The starting design was a 72-residue helical minibinder directed at S-adenosylmethionine decarboxylase proenzyme from Actinomycetes. All structures and binding changes described here were computed from predicted interfaces, and none was measured.

Target sequence: MSALAPIGEFHGRHVVAQLAGVEGALLDDVVYLEQALHMAAVEAGAKVRQVVSERFEPHGVTVVAILSESHATLHTYPEIGACYVDIFTCGDSADPENAVRVLLTALRPQTHESTTIERGMPSSADDQPQGAAR

Starting binder: MSYVEAFERLVRKARQPEFRERFLRLGRREFAREFREEGIDLDRPAAADDREHRSFVRGFDLLLEIMREKAQ

The two are predicted to dock like this:
Amino acid sequence: MSALAPIGEFHGRHVVAQLAGVEGALLDDVVYLEQALHMAAVEAGAKVRQVVSERFEPHGVTVVAILSESHATLHTYPEIGACYVDIFTCGDSADPENAVRVLLTALRPQTHESTTIERGMPSSADDQPQGAAR
Amino acid sequence: MSYVEAFERLVRKARQPEFRERFLRLGRREFAREFREEGIDLDRPAAADDREHRSFVRGFDLLLEIMREKAQ
């Protein structure tokens, strides 16, 4: 890790998760899914700007939350009891893993898998050895 | 006011420390009072044929659960 890398507006954490064994009725409930994703983003420490959703034929819902400088999404597949989640938050105070915890509570999957990815380019603090590189 | 708008407002209020503290003490009653003033009766049973109301009550109960988990 860069020593005390500057944390700020150009750094974020991105969680992708797969929930399995979810009750199909929950995965078709557009209003509940909107509420759950909104609450998940709030618990992650993000500011929610807008939530939009789309119901697909014959099944399935996509919900997208636009956050300040980031996003959160979920996609449901009621036919197989699955939900795919994508939470990207920016800044030091945001923790997208808290969003996953909310969704686990909301959807109560039998199993889940998640991966967290650190995203960001070195900031101005990373220019301290600039003479060494050029 | 729609259910979506009501829920968004309540989530924002729940982030306020003083409201959250009262919410944990009073729970469902405090939220029910706020929603009743906006025309939404959370004490009405969630009937199987009232999908929007059932979904809203489900989300309200989720909010309660999450806030209690944070207090642990």

The binder lay against a largely helical face of the target. From its fourth helix, Leu62 rested among target Tyr32, Ala36, Met39, Thr105 and Ala106, while Leu63 and Ile66 also met Met39. Binder Arg58, Glu65 and Lys70 formed salt bridges with target Asp29, Arg108 and Glu43, respectively. From the first helix, Phe7, Glu8, Val11 and Arg15 covered target Gln35, His38, Met39 and Val42.

## Variant 1

The replacements V11L/F56T/E69L were made to the binder, and the predicted outcome for binding was essentially no change. Leu11 met target Val42 as valine had, while binder positions 56 and 69 still only grazed target Gln35 and Thr105. Binder Val4 gained contact with target His38 as Arg15 left Val42, perhaps an even exchange. The starting design remained the current lead.

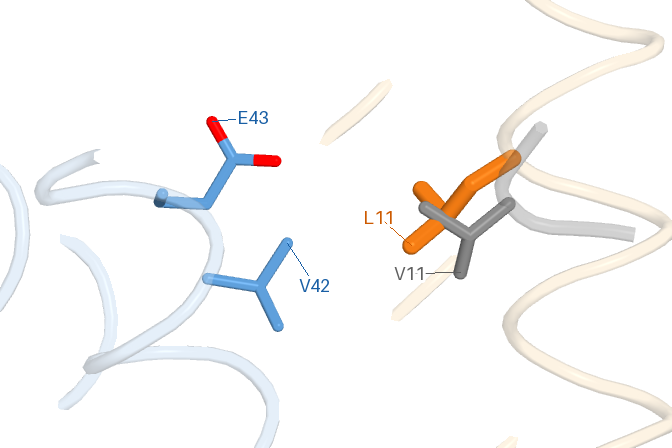
V11L near target Val42 and Glu43, with the old binder laid onto the new pose; in the close-ups, old side chains are gray, new ones orange and target residues blue. Dashes in these pictures mark polar contacts in a single prediction; the text follows the consensus of the predictions, so the two can differ.

## Variant 2

The modelled interaction of the E8P/V11A/L62A variant lost strength against the current lead. It could not be placed on the target with confidence. Alanine would fill less of the hydrophobic space held by binder Val11 and Leu62, and proline can disrupt a helix, so any of the replacements might have contributed.

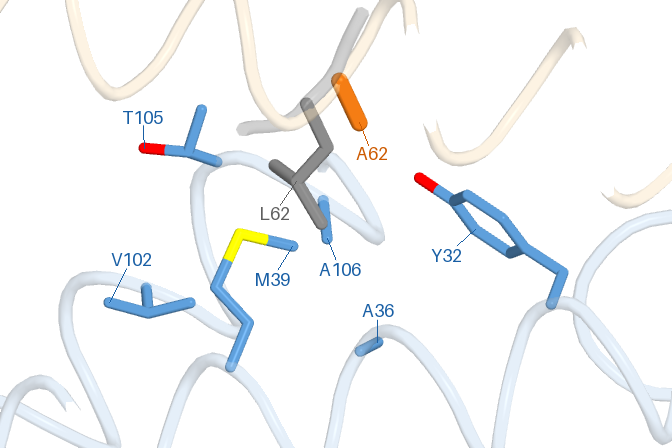
L62A with target Tyr32, Ala36, Met39, Val102, Thr105 and Ala106.

## Variant 3

Against the target, E38Y/G59S made for a better predicted binder and became the current lead. Binder Gly59 had only skimmed target Tyr32, Gln35 and Met39, whereas serine settled against Gln35. Binder position 38 had no consistent contact before or after. A small side chain may have filled a gap at 59, although the two replacements were not separated.

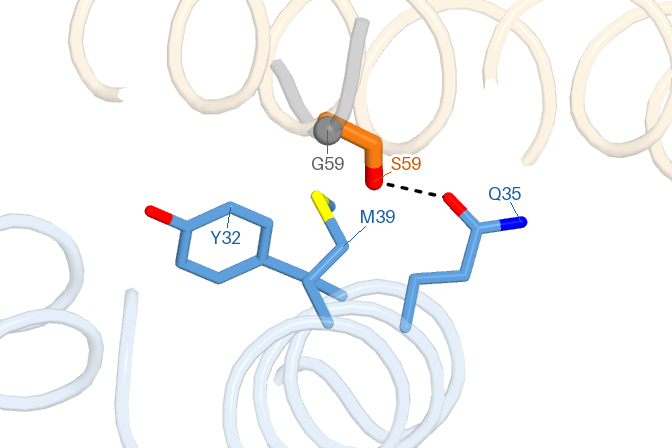
G59S with target Tyr32, Gln35 and Met39.

## Variant 4

With E30Y/S55G/V57N, the computed outcome for binding was an improvement, and all three replacements were carried forward. Binder Gly55 gave up serine's hydrogen bond to target Asp29 and its close contact with Val31, while positions 30 and 57 stayed off the interface.

The pose also shifted. Binder Phe7 left target Gln35 and Met39, and Glu69 lost a hydrogen bond to Thr105. Meanwhile, the second helix engaged, bringing binder Glu37 against target Val42 and Tyr38 against Met39 and Val42. This new seating plausibly accounted for the gain, though its cause could not be traced to one replacement.

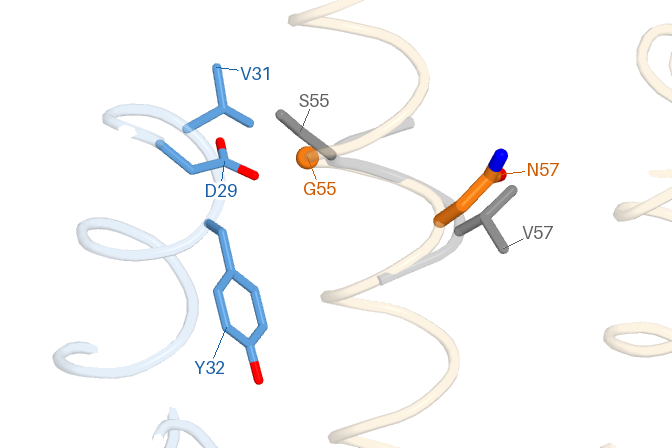
S55G and V57N with target Asp29, Val31 and Tyr32.

## Variant 5

The E37M/S59W variant formed a weaker predicted interaction than the current lead. Binder Met37 stayed against target Val42 but lost the backbone hydrogen bond to His38. Trp59 reached beyond Gln35 to target Tyr32 and Met39, while its binder neighbours Phe56 and Leu63 lost Val31 and Met39, respectively. The large ring may have wedged the fourth helix away, a cost apparently not repaid by new polar contacts elsewhere.

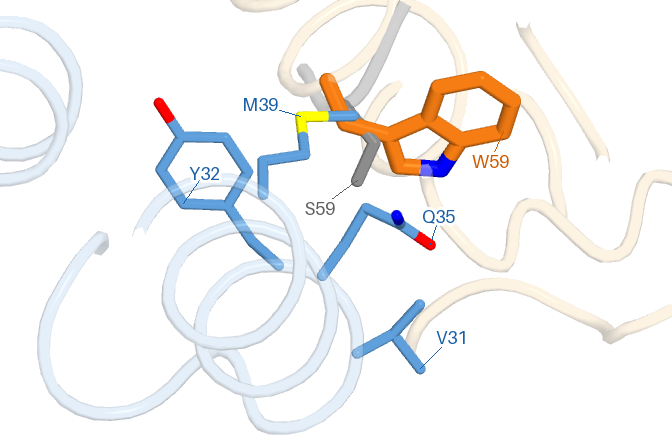
S59W with target Val31, Tyr32, Gln35 and Met39.

## Variant 6

Y38F/F56I/L62D made for a far worse binder in the predictions, and no reliable pose emerged. In the current lead, binder Tyr38 donated a hydrogen bond to target Glu43, Phe56 covered Val31, and Leu62 occupied a mostly nonpolar patch. Burying a charged aspartate in that patch would be costly, making L62D a likely but unisolated cause.

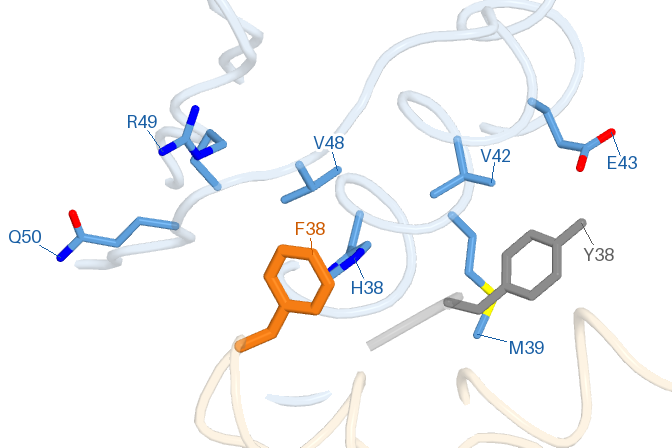
Y38F, with the variant laid onto the earlier design's pose, near target His38, Met39, Val42 and Glu43.

## Variant 7

The binder received Y38W/R44L/S59L, and the predicted outcome was a steep decline. Its placement on the target was uncertain. Leucine could not maintain the salt bridge from binder Arg44 to target Glu34, and the larger side chains at binder positions 38 and 59 may have crowded their sites.

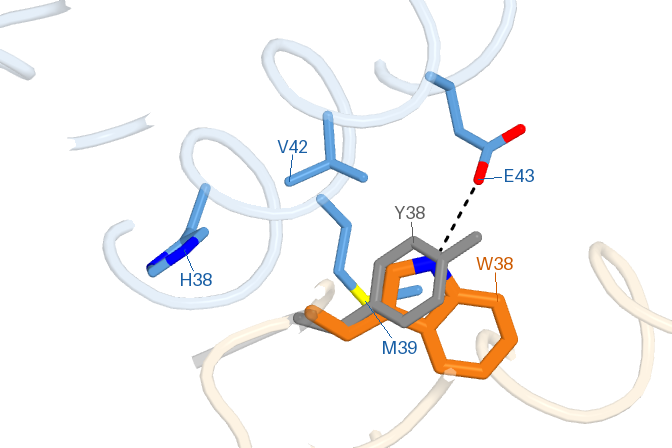
Y38W with target His38, Met39, Val42 and Glu43.

## Variant 8

The S59A variant roughly kept the computed strength of the current lead. Alanine lay against target Gln35 just as serine had, suggesting that the hydroxyl added little in this background. Serine was retained.

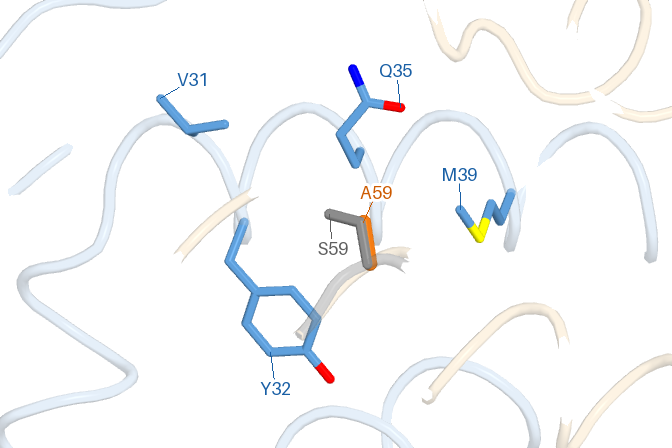
S59A with target Val31, Tyr32, Gln35 and Met39.

## Variant 9

Q16R made for a better modelled binder and was adopted into the current lead. Neither glutamine nor arginine at this binder loop position made lasting contact with the target, so the contacts did not explain the gain.

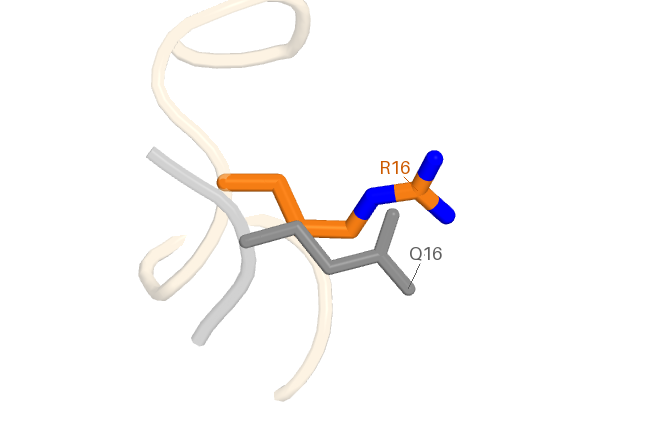
Q16R, with no target residue close enough to be drawn.

## Variant 10

On introducing I40F/S59I, predicted binding declined sharply. Both side chains reached further, binder Phe40 adding target Gln35 to its contact with Met39, and Ile59 adding Val31 and Tyr32. However, binder Glu52 and Phe56 lost target Val31, and the backbone of binder Gly39 lost its hydrogen bond to Gln35. As in variant 5, extra bulk around Gln35 seemed to displace neighbouring contacts.

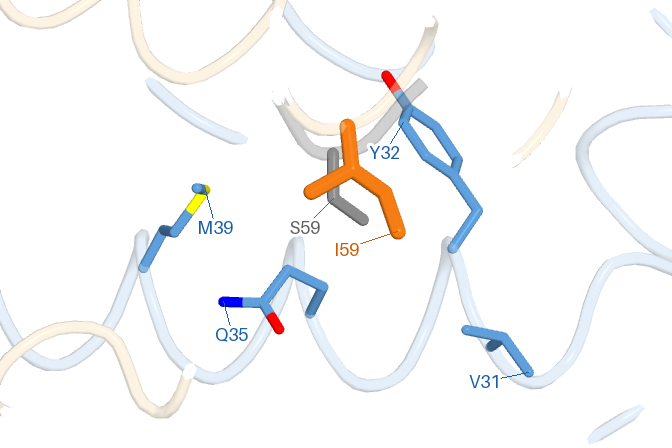
S59I with target Val31, Tyr32, Gln35 and Met39.

## Variant 11

The modelled interaction of E37D/Y38F/E52R lost much strength against the current lead. The shorter binder Asp37 scarcely reached target Val42, and Phe38 kept the ring contacts of tyrosine but lost the hydrogen bond to Glu43. Binder Arg52 still met target Val31, although it reversed the charge there. The loss may have been cumulative.

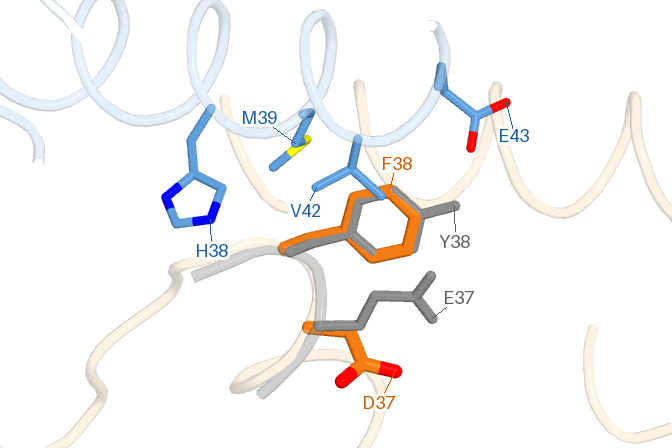
Y38F and E37D with target His38, Met39, Val42 and Glu43.

## Variant 12

A32G made for a worse predicted binder. This position in the binder's second helix did not engage the target with either residue. Glycine generally destabilizes helices, but the contacts themselves offered no explanation.

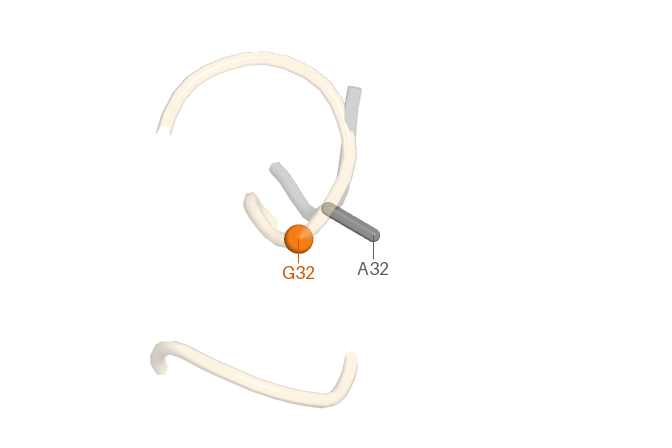
A32G, with no target residue near enough to be shown.

## Variant 13

The replacement K13L was made, and the computed outcome was a large decline. Binder position 13 stayed clear of the target, yet the interface rearranged. Binder Phe7 returned to target Gln35 and Met39, while Glu37 lost Val42 and Tyr38 lost Met39 and Val42. This largely reversed the exchange seen in variant 4, supporting the inference that engagement through the second helix was preferable.

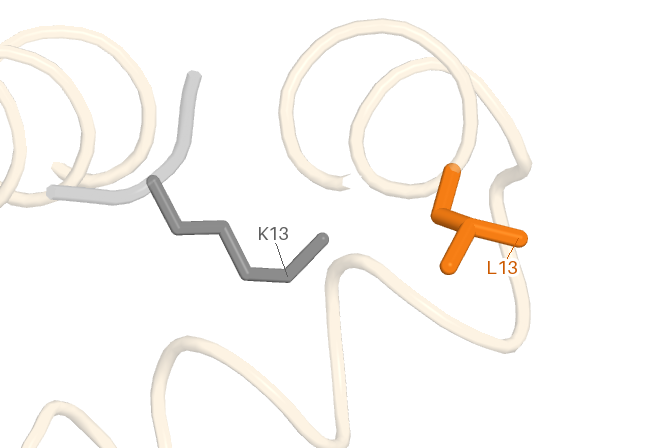
K13L, with the old binder laid onto the new pose and no target residue close enough to be drawn.

## Variant 14

With Y38F alone, the predicted interaction lost strength against the current lead. The binder's ring still lay against target Met39, Val42 and Glu43, but the hydrogen bond to Glu43 disappeared with the hydroxyl. That bond therefore appeared to matter. The decline was smaller than in variant 11, implying that E37D, E52R or both had added to the earlier loss.

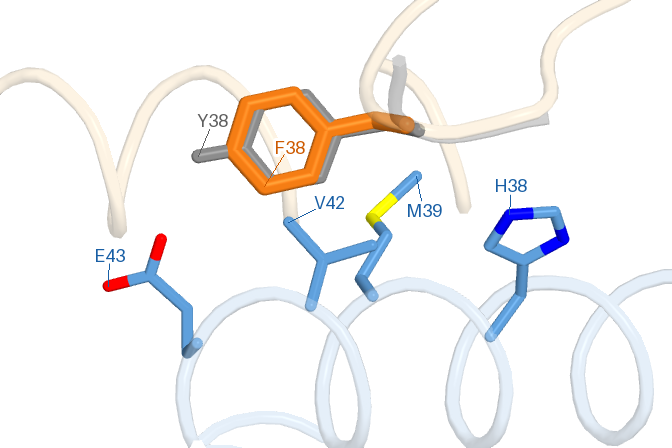
Y38F with target His38, Met39, Val42 and Glu43.

## Variant 15

A32G/P45F/D61R made for a far better predicted binder and became the current lead. None of the replaced residues held a contact with the target. Instead, binder Phe56 and Ser59 closed on target Gln35, the serine forming a hydrogen bond as the one from the backbone of binder Gly39 was lost.

The effect was presumably indirect, perhaps through altered arrangement of the binder's helices. Because A32G alone had been unfavorable, P45F, D61R or the combination probably supplied the benefit.

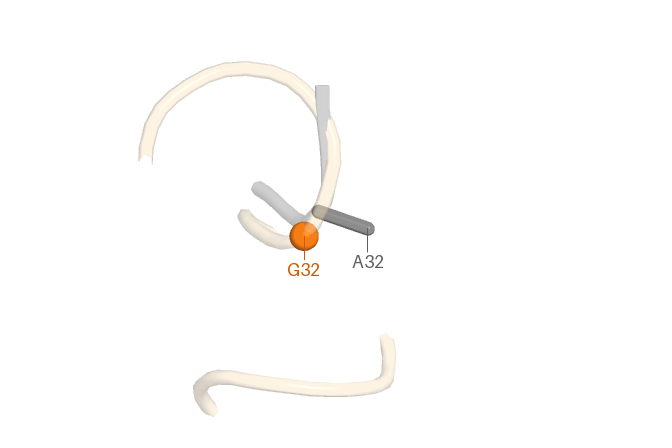
A32G, with no target residue in drawing range.

## Variant 16

After E37R/S59G, the modelled outcome for binding was no appreciable change, and the current lead was kept. Binder Arg37 met target Val42 as glutamate had, suggesting that reach mattered more there than charge. Gly59 lost the hydrogen bond to target Gln35 and only brushed the surface. That bond was apparently dispensable, unless the arginine compensated for it.

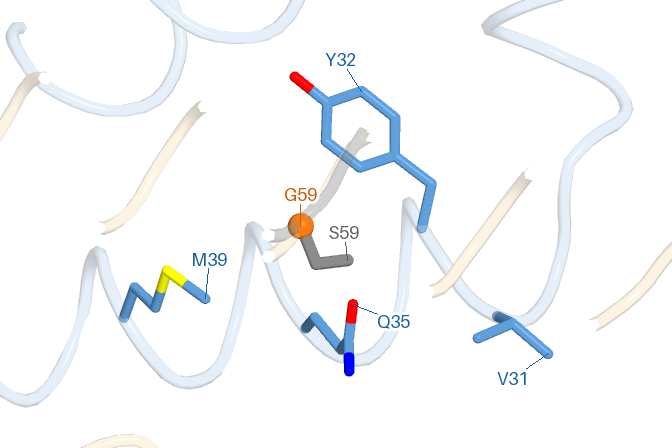
S59G with target Val31, Tyr32, Gln35 and Met39.

## Variant 17

The I40V/E52D/R58Q variant approximately kept the predicted strength of the current lead, without replacing it. Binder Gln58 retained target Tyr32 but lost Leu26 and the salt bridge to Asp29. Val40 drew back from target Met39, while Asp52 stayed on Val31.

Elsewhere, binder Gly39 regained its backbone hydrogen bond to target Gln35 and Ser59 reached Tyr32, while the Phe56 contact and Ser59 hydrogen bond with Gln35 lapsed. Either these changes balanced out or the salt bridge had contributed little.

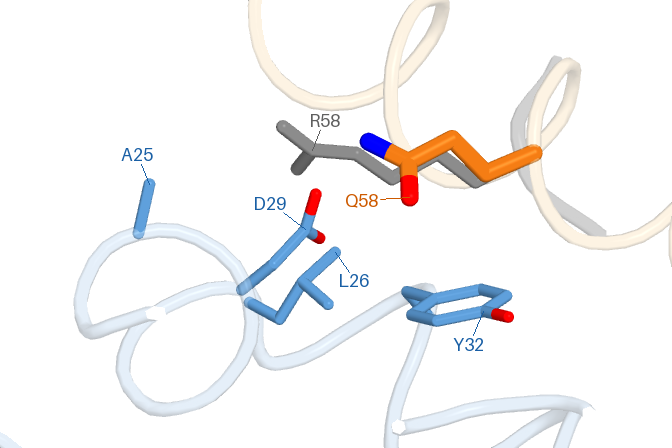
R58Q with target Ala25, Leu26, Asp29 and Tyr32.

## Variant 18

L62Y made for a far worse computed binder. Tyrosine formed a hydrogen bond to the backbone of target Val102 but gave up leucine's contacts with Tyr32 and Ala36. Binder Glu65 and Ile66 also lost target Thr105 and Val102, respectively. The long, flat side chain apparently fitted the patch poorly and pushed its neighbours away.

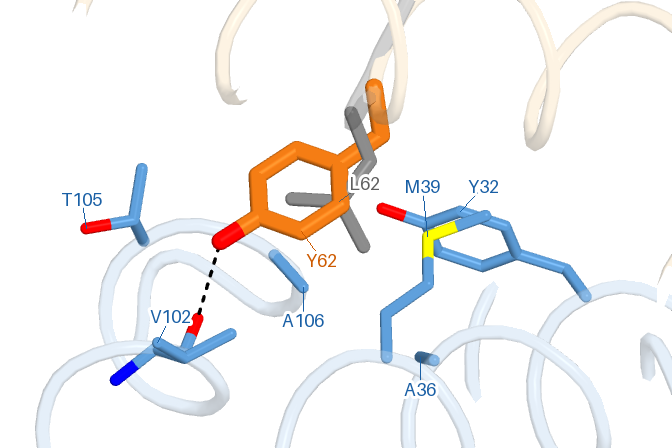
L62Y with target Tyr32, Ala36, Met39, Val102, Thr105 and Ala106.

## Variant 19

The replacement D41R was made, and predicted binding declined. Binder Asp41, in a loop, had only grazed target Gln35, and arginine made no persistent contact. So small a difference in contacts did not clearly explain the result, and the replacement was not kept.

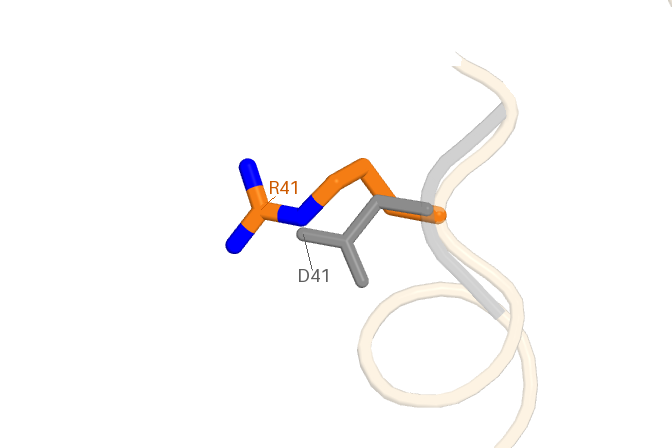
D41R, with no target residue close enough to appear.

## The resulting design

The best design overall was variant 15, which carried Q16R/E30Y/A32G/E38Y/P45F/S55G/V57N/G59S/D61R. Its modelled interface was confident, and its predicted binding was far better than that of the starting design.

Final binder: MSYVEAFERLVRKARRPEFRERFLRLGRRYFGREFREYGIDLDRFAAADDREHRGFNRSFRLLLEIMREKAQ

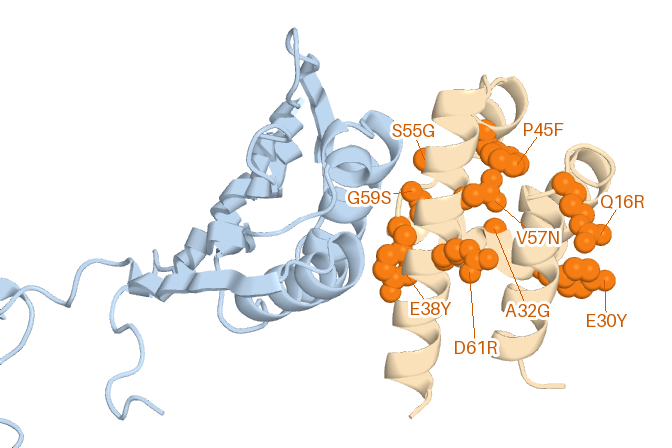
The whole final complex, with the target in pale blue, the binder in pale orange and side chains that differ from the start as orange spheres.

The predictions favored a binder that covered the surface around target Met39 with its second and fourth helices. Leucine suited binder position 62, against target Tyr32, Ala36, Met39, Val102, Thr105 and Ala106, with Leu63 and Ile66 extending the hydrophobic cover. At binder position 38, tyrosine was preferred, offering a ring for target Met39 and Val42 and a hydroxyl for Glu43. Position 59, facing target Gln35, favored a small residue such as serine, alanine or glycine, and position 37 appeared to need enough length to reach Val42.

Around this core, binder Phe56 covered target Val31 and Gln35, and Arg44, Arg58 and Lys70 paired with target Glu34, Asp29 and Glu43, although the Arg58 bridge could be lost without net predicted cost in one combination. The predictions argued against removing the hydroxyl at binder position 38 or placing tyrosine at 62. They also disfavored bulk at 59 and a tiny or charged residue at 62, though these were tested only alongside other replacements. Since changes away from the interface also moved predicted binding in both directions, the favored binder was one whose scaffold kept Tyr38 and Leu62 seated on the target together.